Q: The target is anaerobic dimethyl sulfoxide reductase chain B from Haemophilus influenzae.

Target sequence: MEQYGFYFDSERCTGCKTCELACKDYKDLGTEVNFRRIYEYTGGQWNQQADGCWHQNIFAYYMSISCNHCADPACTKVCPTGAMHKNADGFVIVNEEICIGCRYCHMACPYDAPQYDAQKGHMTKCDGCYSRVKSGQKPICVDACPLRALDFAPIDELRTKYGTQASIAPLPPTDITQPNLVVKPNKYARLSGDTSGFLGNPREV

Starting minibinder sequence: GHDDDPDNEQPPEVERLFQMYFGLIVVAFRMLEVAEEIEDPEQRRRDLQEAIDFHEKALAEAKKYATAKRNRQDVKILTYLLKRMRRKL

The predicted pose of the binder on its target:
């Protein structure tokens, strides 16, 4: 089966959260559950130069990230019931009927993609909008982005078209779970593991 | 894909060992949950360190048996999870 993945253009994204809100609405998510989230990475400072003038090198850029339906998902390996699994079409899916709500998949995922639904008592997660994709549509987050910063397609097509970059700060290294993700870096992008910047919106992610 | 790569073949006993190593991660996550309820900060730190030490020993054994490409990738995942646990300390 053809493996699908996400493309995200960090140069186009403005952090508007339209994709995040469209996903919440379409999936009817509770107030505390978010599948797609916007990470703001920021850094730099104001510096006074020798002539007394102030210079600034402040930067910010955004990452819109959901489950990456990884080739080597950590979430499936720690699931005690098998509820978290990768299906034949390459989507990582939660079988909510046998999930016991232990949250270990969230703790193991470098992207924190699985979410606990306290109302239902089980884990839930982006399913790649599987039903939309099987009917020839794009995931709702892709269609909703007003700047066309997201796409979803066979991962080999995305890599051929855009390259193989799959992480910039604040995302983790790609060799942990092998995410099905292509990222077009912002012009200020820092590499994974960067310590010169920080997450500007920790309470929102 | 990765599952069809001949480099991923391994004896069934090795596969059971790696299932056990990921099971030990589940135990360590359970210990973290319990530790959050411990009021004494020193006891909480000691319990977290015990979970980390147990996981480190399991990881050292896993490295000895990680001959298939899939198991070498499993070691990378286990190593990353240990780093996440240490950040809780």

A: All structures and binding effects described here are computed predictions, not laboratory measurements.

Q: Binder Phe29, in helix 1, rests against target Val78, Tyr104, Met107 and Ala108, while binder Arg30 grazes Tyr104. Does F29L/R30F weaken binding?

A: No, it is predicted to strengthen it, and this variant becomes the template, the design that further edits build on. Leu29 only brushes target Met107 and Phe30 target Arg103, while binder Arg84 gains packing against Met107. These sparse contacts don't readily explain the gain.

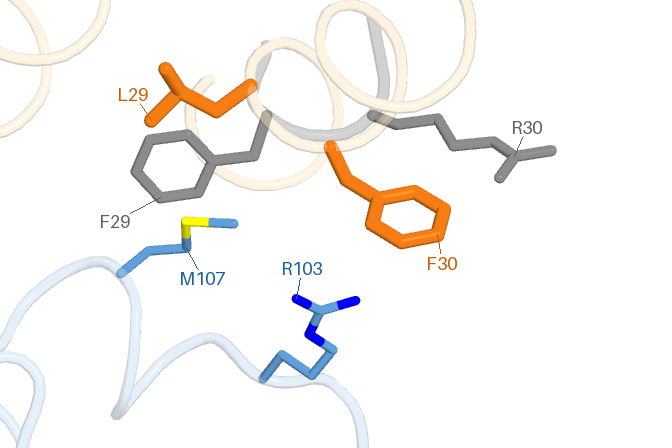
F29L/R30F near target Arg103 and Met107, with old side chains gray, new ones orange and target residues blue. Dashes in these pictures mark polar contacts in a single prediction; some don't hold up in repeat predictions, and the text doesn't count them.

Q: Binder Leu29 brushes target Met107, and binder Ile77, in helix 3, lies against target Ala74, Lys77 and Ile176. Is L29M/I77Q tighter or looser than the template?

A: Neither; predicted affinity is similar, so the template stays. Met29 packs against Met107, and Gln77 hydrogen-bonds to target Asp72, Lys77 and the Ile176 backbone. The cost of taking polar groups out of water may offset those bonds.

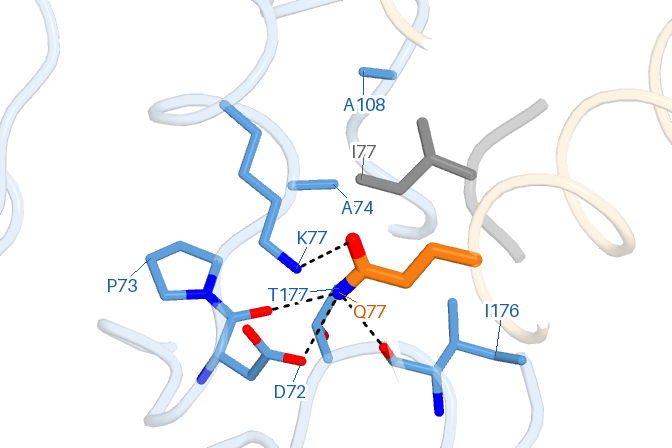
I77Q among target Asp72, Ala74, Lys77 and Ile176.

Q: Binder Arg84, in helix 3, forms a salt bridge with target Asp112 and hydrogen-bonds to the target's Met107 backbone. Would R84Y compromise the hold?

A: Yes, the modelled hold weakens. Tyr84 still touches Met107, but the polar links vanish and the binder shifts position. This site probably suits a long, positively charged side chain, and Arg84 stays.

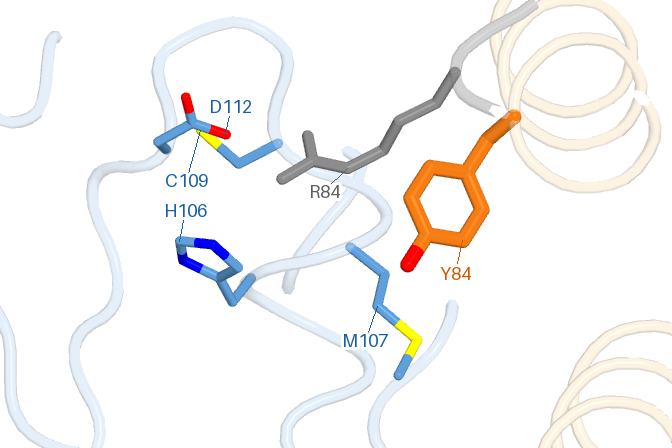
R84Y beside target Met107, Cys109 and Asp112.

Q: Binder Phe22, in helix 1, leans on target Lys77 and Val78. What would you expect from F22Y?

A: Expect stronger binding, probably, making this the template. Tyr22 touches only Lys77, and binder Met85 now reaches target Met107. The added hydroxyl shows no hydrogen bond to the target, so the cause is unclear.

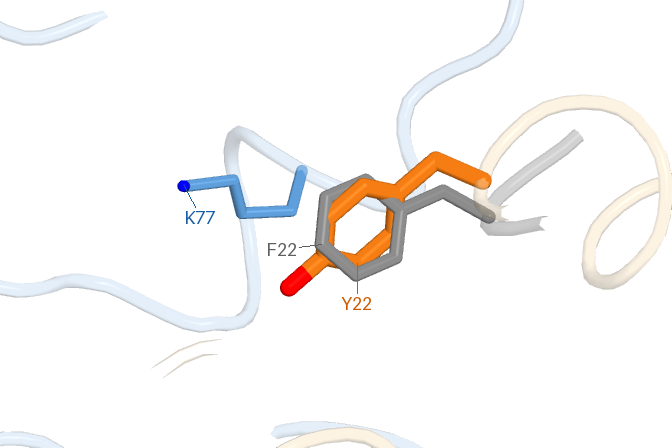
F22Y next to target Lys77.

Q: Binder Tyr22 touches target Lys77, binder Val26 meets target Val78 and Tyr104, and binder Ile77 meets target Ala74. Does Y22F/V26L/I77Q leave affinity unchanged?

A: No, predicted affinity increases, and all three edits carry forward. Phe22 and Leu26 keep the same partners, while Gln77 hydrogen-bonds to target Asp72 and Lys77 and to the backbone at Asp72 and Ile176. An amide both donates and accepts hydrogen bonds, which plausibly suits this site. Still, I77Q brought no gain alongside L29M, so it cannot take sole credit.

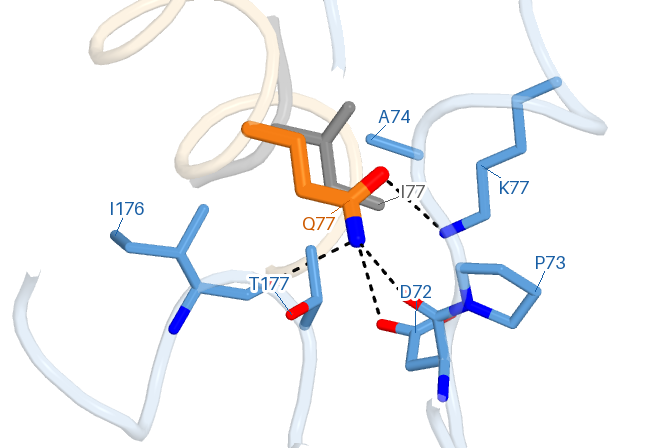
I77Q with target Asp72, Ala74, Lys77 and Ile176.

Q: Binder Gln77 makes those bonds, Leu26 covers target Val78 and Tyr104, and binder Arg84 grips target Asp112 and nearby backbone. Does L26I/Q77F/R84Q weaken binding?

A: Yes, severely, according to the prediction, and the template stays. No reliable bound arrangement emerges, so there are no new contacts to describe. Losing both the amide at 77 and the charge at 84 is a plausible cause.

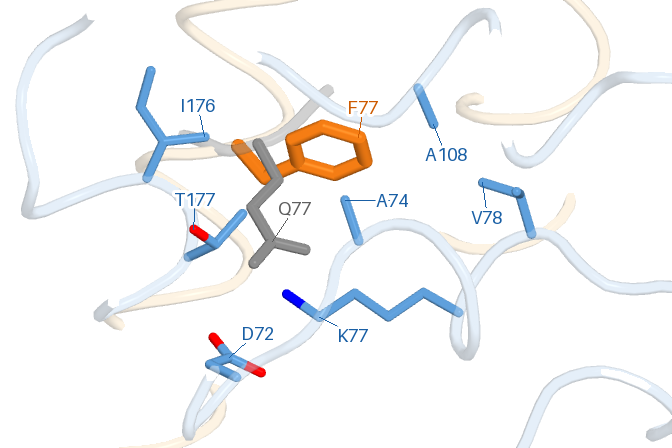
Q77F near target Asp72, Lys77 and Ile176.

Q: Binder Leu29 touches target Val78, Tyr104 and Met107. Binder Gln73 and Gln77 bond to target Asp72 and Ile176, and binder Tyr80 lies across target Pro110, Pro172, Pro173 and Ile176. Is L29W/Q73W/Q77Y/Y80L tighter or looser than the template?

A: Far looser, as modelled, so it is set aside. Its placement is too uncertain to assign contacts. The bulky new rings may crowd the interface and displace hydrogen bonds, while leucine may cover the prolines poorly.

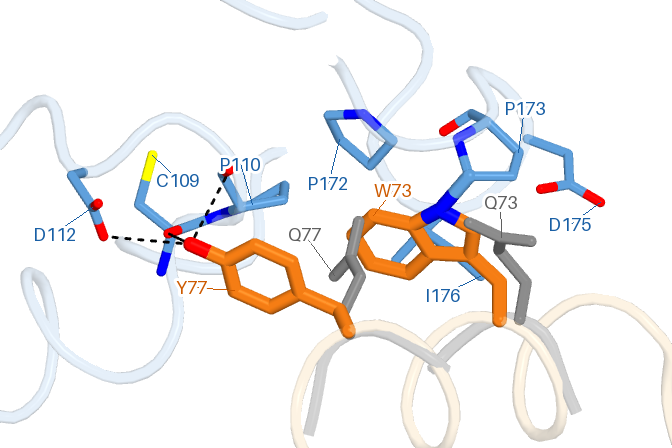
Q73W/Q77Y with target Pro110, Pro172, Pro173, Asp175 and Ile176.

Q: Along binder helix 1, Leu29 and Leu32 touch target Met107, Phe30 skims target Tyr104, and Glu33 pairs with target Arg103. Would L29M/F30H/L32F/E33L compromise the hold?

A: Unlikely; the hold is predicted to tighten, and this becomes the template. Met29 contacts target Val78, Tyr104 and Met107. His30 settles against Tyr104, Phe32 against Met107, and Leu33 against both and Arg103. Binder Glu37 takes over the Arg103 salt bridge. Together, the edits seem to cover this largely nonpolar patch better while preserving a charge pair.

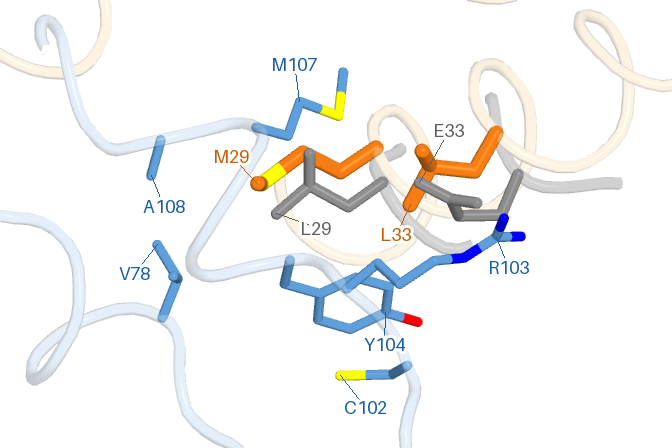
L29M/E33L facing target Val78, Arg103, Tyr104 and Met107.

Q: Binder His2 sits in a loop without lasting target contact, Leu26 and His30 touch target Tyr104, and binder Gln77 keeps its hydrogen bonds. What would you expect from H2G/L26R/H30R/Q77I?

A: Expect weaker binding, likely, so the template stands. Both arginines find target backbone to bond with, but Ile77 merely rests against target Ala74 and Lys77, and binder Glu37 loses its salt bridge. The lost polar links may outweigh the new ones.

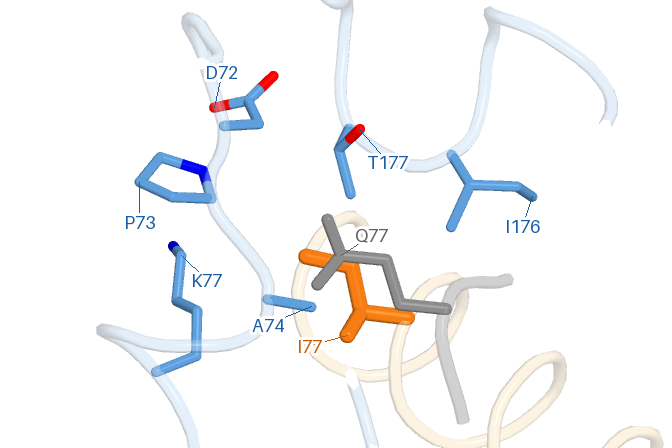
Q77I amid target Asp72, Ala74, Lys77 and Ile176.

Q: Binder Ala62 in helix 2, Ala68 in a loop and Arg86 in helix 3 have no consistent target partners. Does A62M/A68S/R86K leave affinity intact?

A: Yes, computed affinity is intact, and the template is unchanged. The replacements also stay off the target, which probably explains the lack of effect.

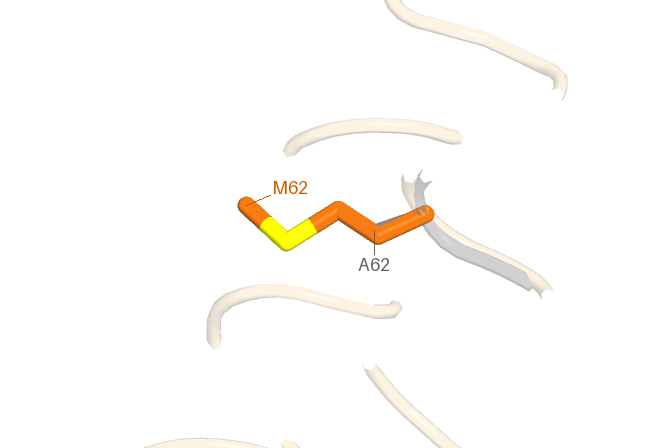
A62M, with no target residue close enough to draw.

Q: Binder His30 touches target Tyr104, binder Leu81 touches target Met107, and binder Ala60 is off the interface. Does H30E/A60E/L81I weaken binding?

A: No, predicted binding looks unaffected, and the edits are not kept. Glu30 packs against Tyr104 and hydrogen-bonds to it, Ile81 moves to target Ala108, and Glu60 stays clear. Binder Tyr80 loses target Pro172 and Pro173, so gains and losses may cancel.

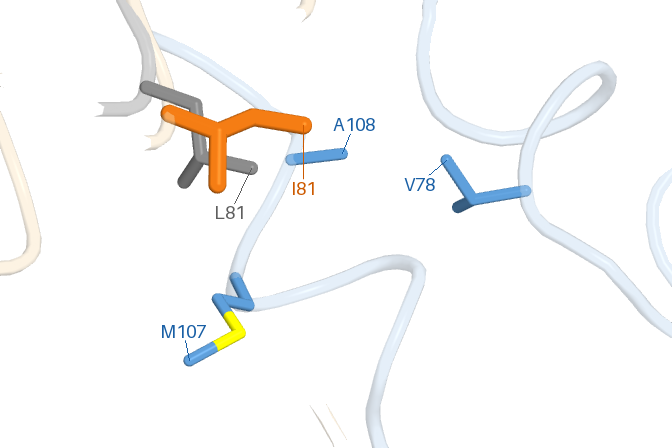
L81I near target Val78, Met107 and Ala108.

Q: Binder His30 meets target Tyr104, and binder Tyr80 spans the target's prolines and Ile176. Is H30L/Y80I tighter or looser than the template?

A: Much looser in the prediction, so it is dropped. Leu30 hardly reaches Tyr104, and Ile80 retains only Ile176. Aromatic rings stack well on proline, so losing Tyr80 is a likely contributor, though its effect is not isolated.

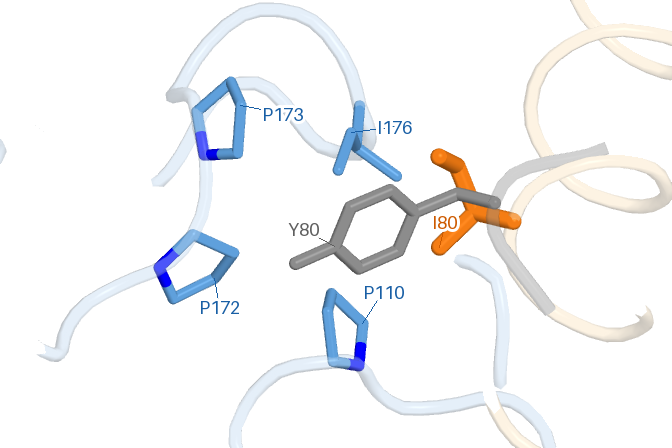
Y80I beside target Pro110, Pro172, Pro173 and Ile176.

Q: Binder Phe32 and Leu81 both contact target Met107, and binder Gln77 bonds to target Asp72, Lys77 and Ile176. Would F32I/Q77E/L81H compromise the hold?

A: Yes, the modelled hold weakens greatly, and the template remains. Ile32 and His81 still touch Met107, with His81 bonding to its backbone. Glu77 forms a salt bridge with Lys77 but loses the other hydrogen bonds. That loss, a smaller residue at 32 and a more polar one at 81 could all contribute.

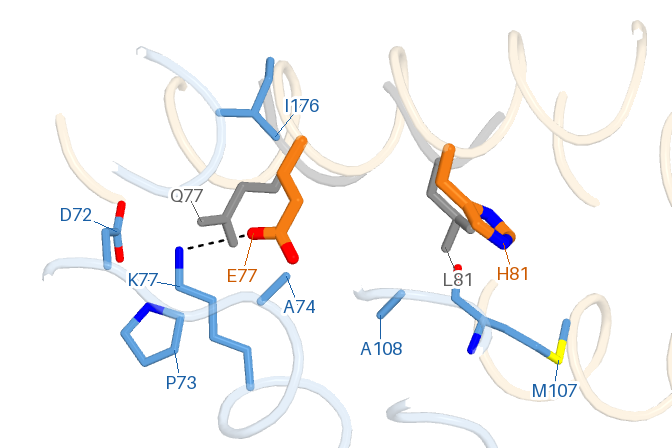
Q77E/L81H with target Asp72, Lys77, Met107 and Ile176.

Q: Binder Asp74, in helix 3, forms a salt bridge with target Lys77. What would you expect from D74I?

A: Expect roughly unchanged binding, with the template keeping Asp74. Ile74 still lies against Lys77 without the charge pairing, suggesting that this salt bridge adds little or that nonpolar contact can replace it.

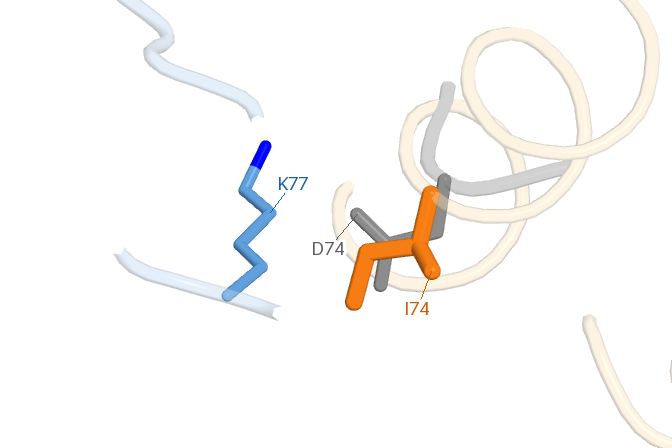
D74I alongside target Lys77.

Q: Binder Tyr21 has no stable target contact, Asp74 and Gln77 engage target Lys77, and binder Leu81 meets target Met107. Does Y21F/D74I/Q77E/L81V leave affinity intact?

A: Yes, predicted affinity holds, so the template stays. Phe21 remains clear, Ile74 grazes Lys77, and Val81 touches target Met107 and Ala108. Glu77 pairs with Lys77 despite the nearby negative charge of target Asp72. Glutamate is thus tolerable in some settings, perhaps here because removing binder Asp74 eases the crowding of acids.

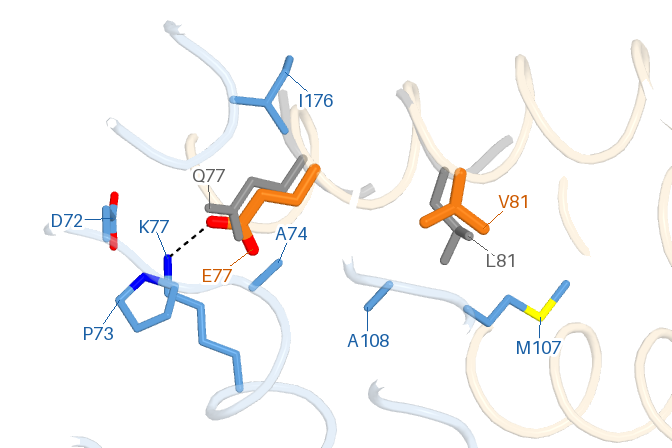
Q77E/L81V near target Asp72, Lys77, Met107 and Ala108.

Q: Binder Leu26, His30 and Leu33 all contact target Tyr104, with Leu26 also reaching target Val78. Does L26V/H30D/L33F weaken binding?

A: Yes, it is predicted to, and the variant is set aside. Val26 loses Val78, Asp30 hydrogen-bonds to Tyr104, and Phe33 keeps leucine's partners. Binder Glu37 also parts from target Arg103. Thinner packing and the missing salt bridge may be responsible.

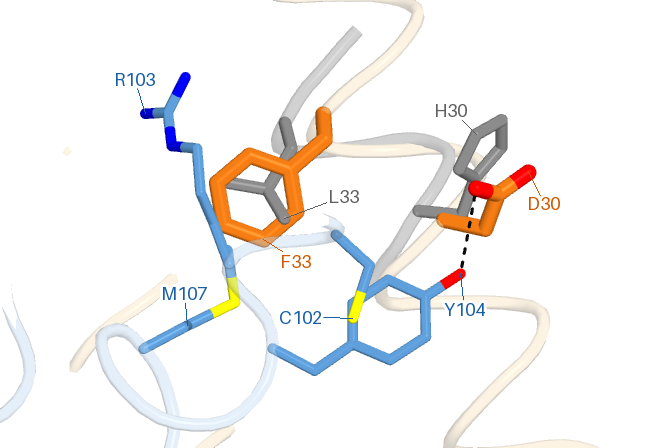
H30D/L33F facing target Arg103, Tyr104 and Met107.

Q: Binder Leu33 touches target Arg103, Tyr104 and Met107. Binder Lys76, Gln77 and Arg84 engage target Asp175, Asp72 and Asp112, respectively. Is L33F/K76H/Q77K/R84V tighter or looser than the template?

A: Far looser, as computed, so nothing carries forward. Phe33 keeps the same neighbours, His76 hydrogen-bonds to Asp175, and the binder's new Lys77 pairs with Asp72. Val84 makes no lasting target contact. Losing Arg84 is a likely cause, given R84Y, although the other edits may add to it.

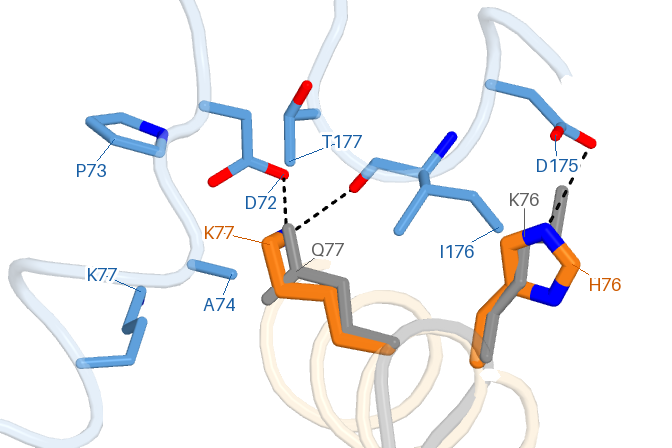
K76H/Q77K among target Asp72, Lys77, Asp175 and Ile176.

Q: Binder Lys88, near the end of helix 3, has no persistent target contact. Would K88Q compromise the hold?

A: Unlikely; the predicted hold stays about the same, and the template is retained. Gln88 doesn't engage the target either, so this charge appears dispensable.

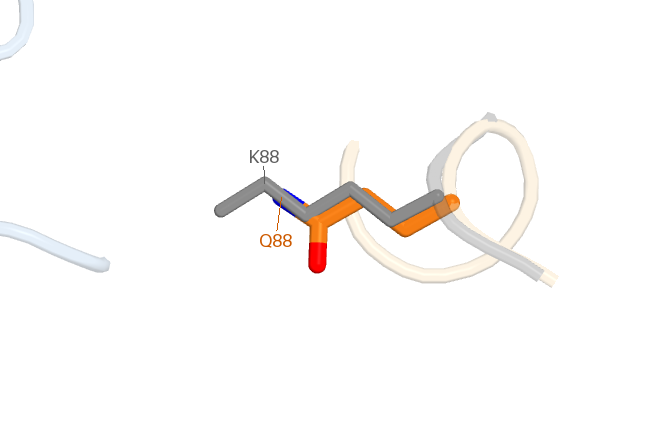
K88Q, with no target residue near enough to show.

Q: Which design ranks best overall?

A: The template established by L29M/F30H/L32F/E33L. It differs from the start by V26L/F29M/R30H/L32F/E33L/I77Q and is predicted to bind far better, with a confidently modelled interface.

Its sequence: GHDDDPDNEQPPEVERLFQMYFGLILVAMHMFLVAEEIEDPEQRRRDLQEAIDFHEKALAEAKKYATAKRNRQDVKQLTYLLKRMRRKL

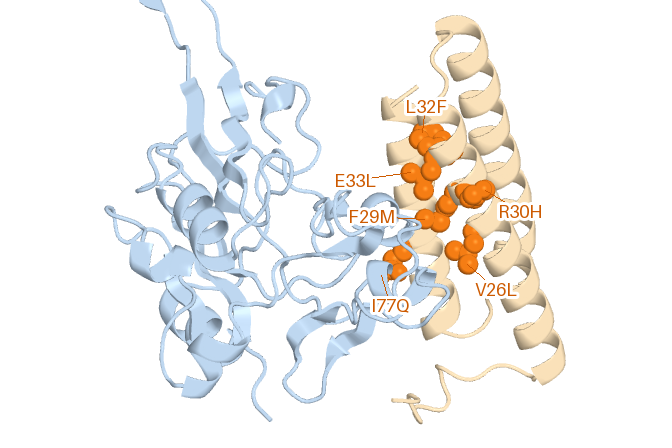
The whole final complex, with the target pale blue, the binder pale orange and side chains that differ from the start as orange spheres.

Q: What does this target want from a binder?

A: The predictions favor two helices with different jobs. Binder helix 1 covers target Val78, Tyr104 and Met107 with mostly nonpolar side chains: Leu26, Met29, His30, Phe32 and Leu33. Beside them, an aromatic ring at binder position 22 meets target Lys77, and binder Glu37 pairs with target Arg103.

On helix 3, they favor glutamines at 73 and 77 for hydrogen bonds to target Asp72 and the Ile176 backbone, a lysine at 76 facing target Asp175, and an aromatic ring at 80 over the target's prolines. Arginine at 84 reaches both target Asp112 and nearby backbone. Its value has support from a single edit, whereas most other preferences are inferred from contacts and combined edits.

The predictions argue against replacing binder Arg84, shrinking Tyr80 or putting a bulky ring at 77. They tolerate the changes tried at binder positions 74 and 88, and aliphatic swaps at 81, but show no gain from them.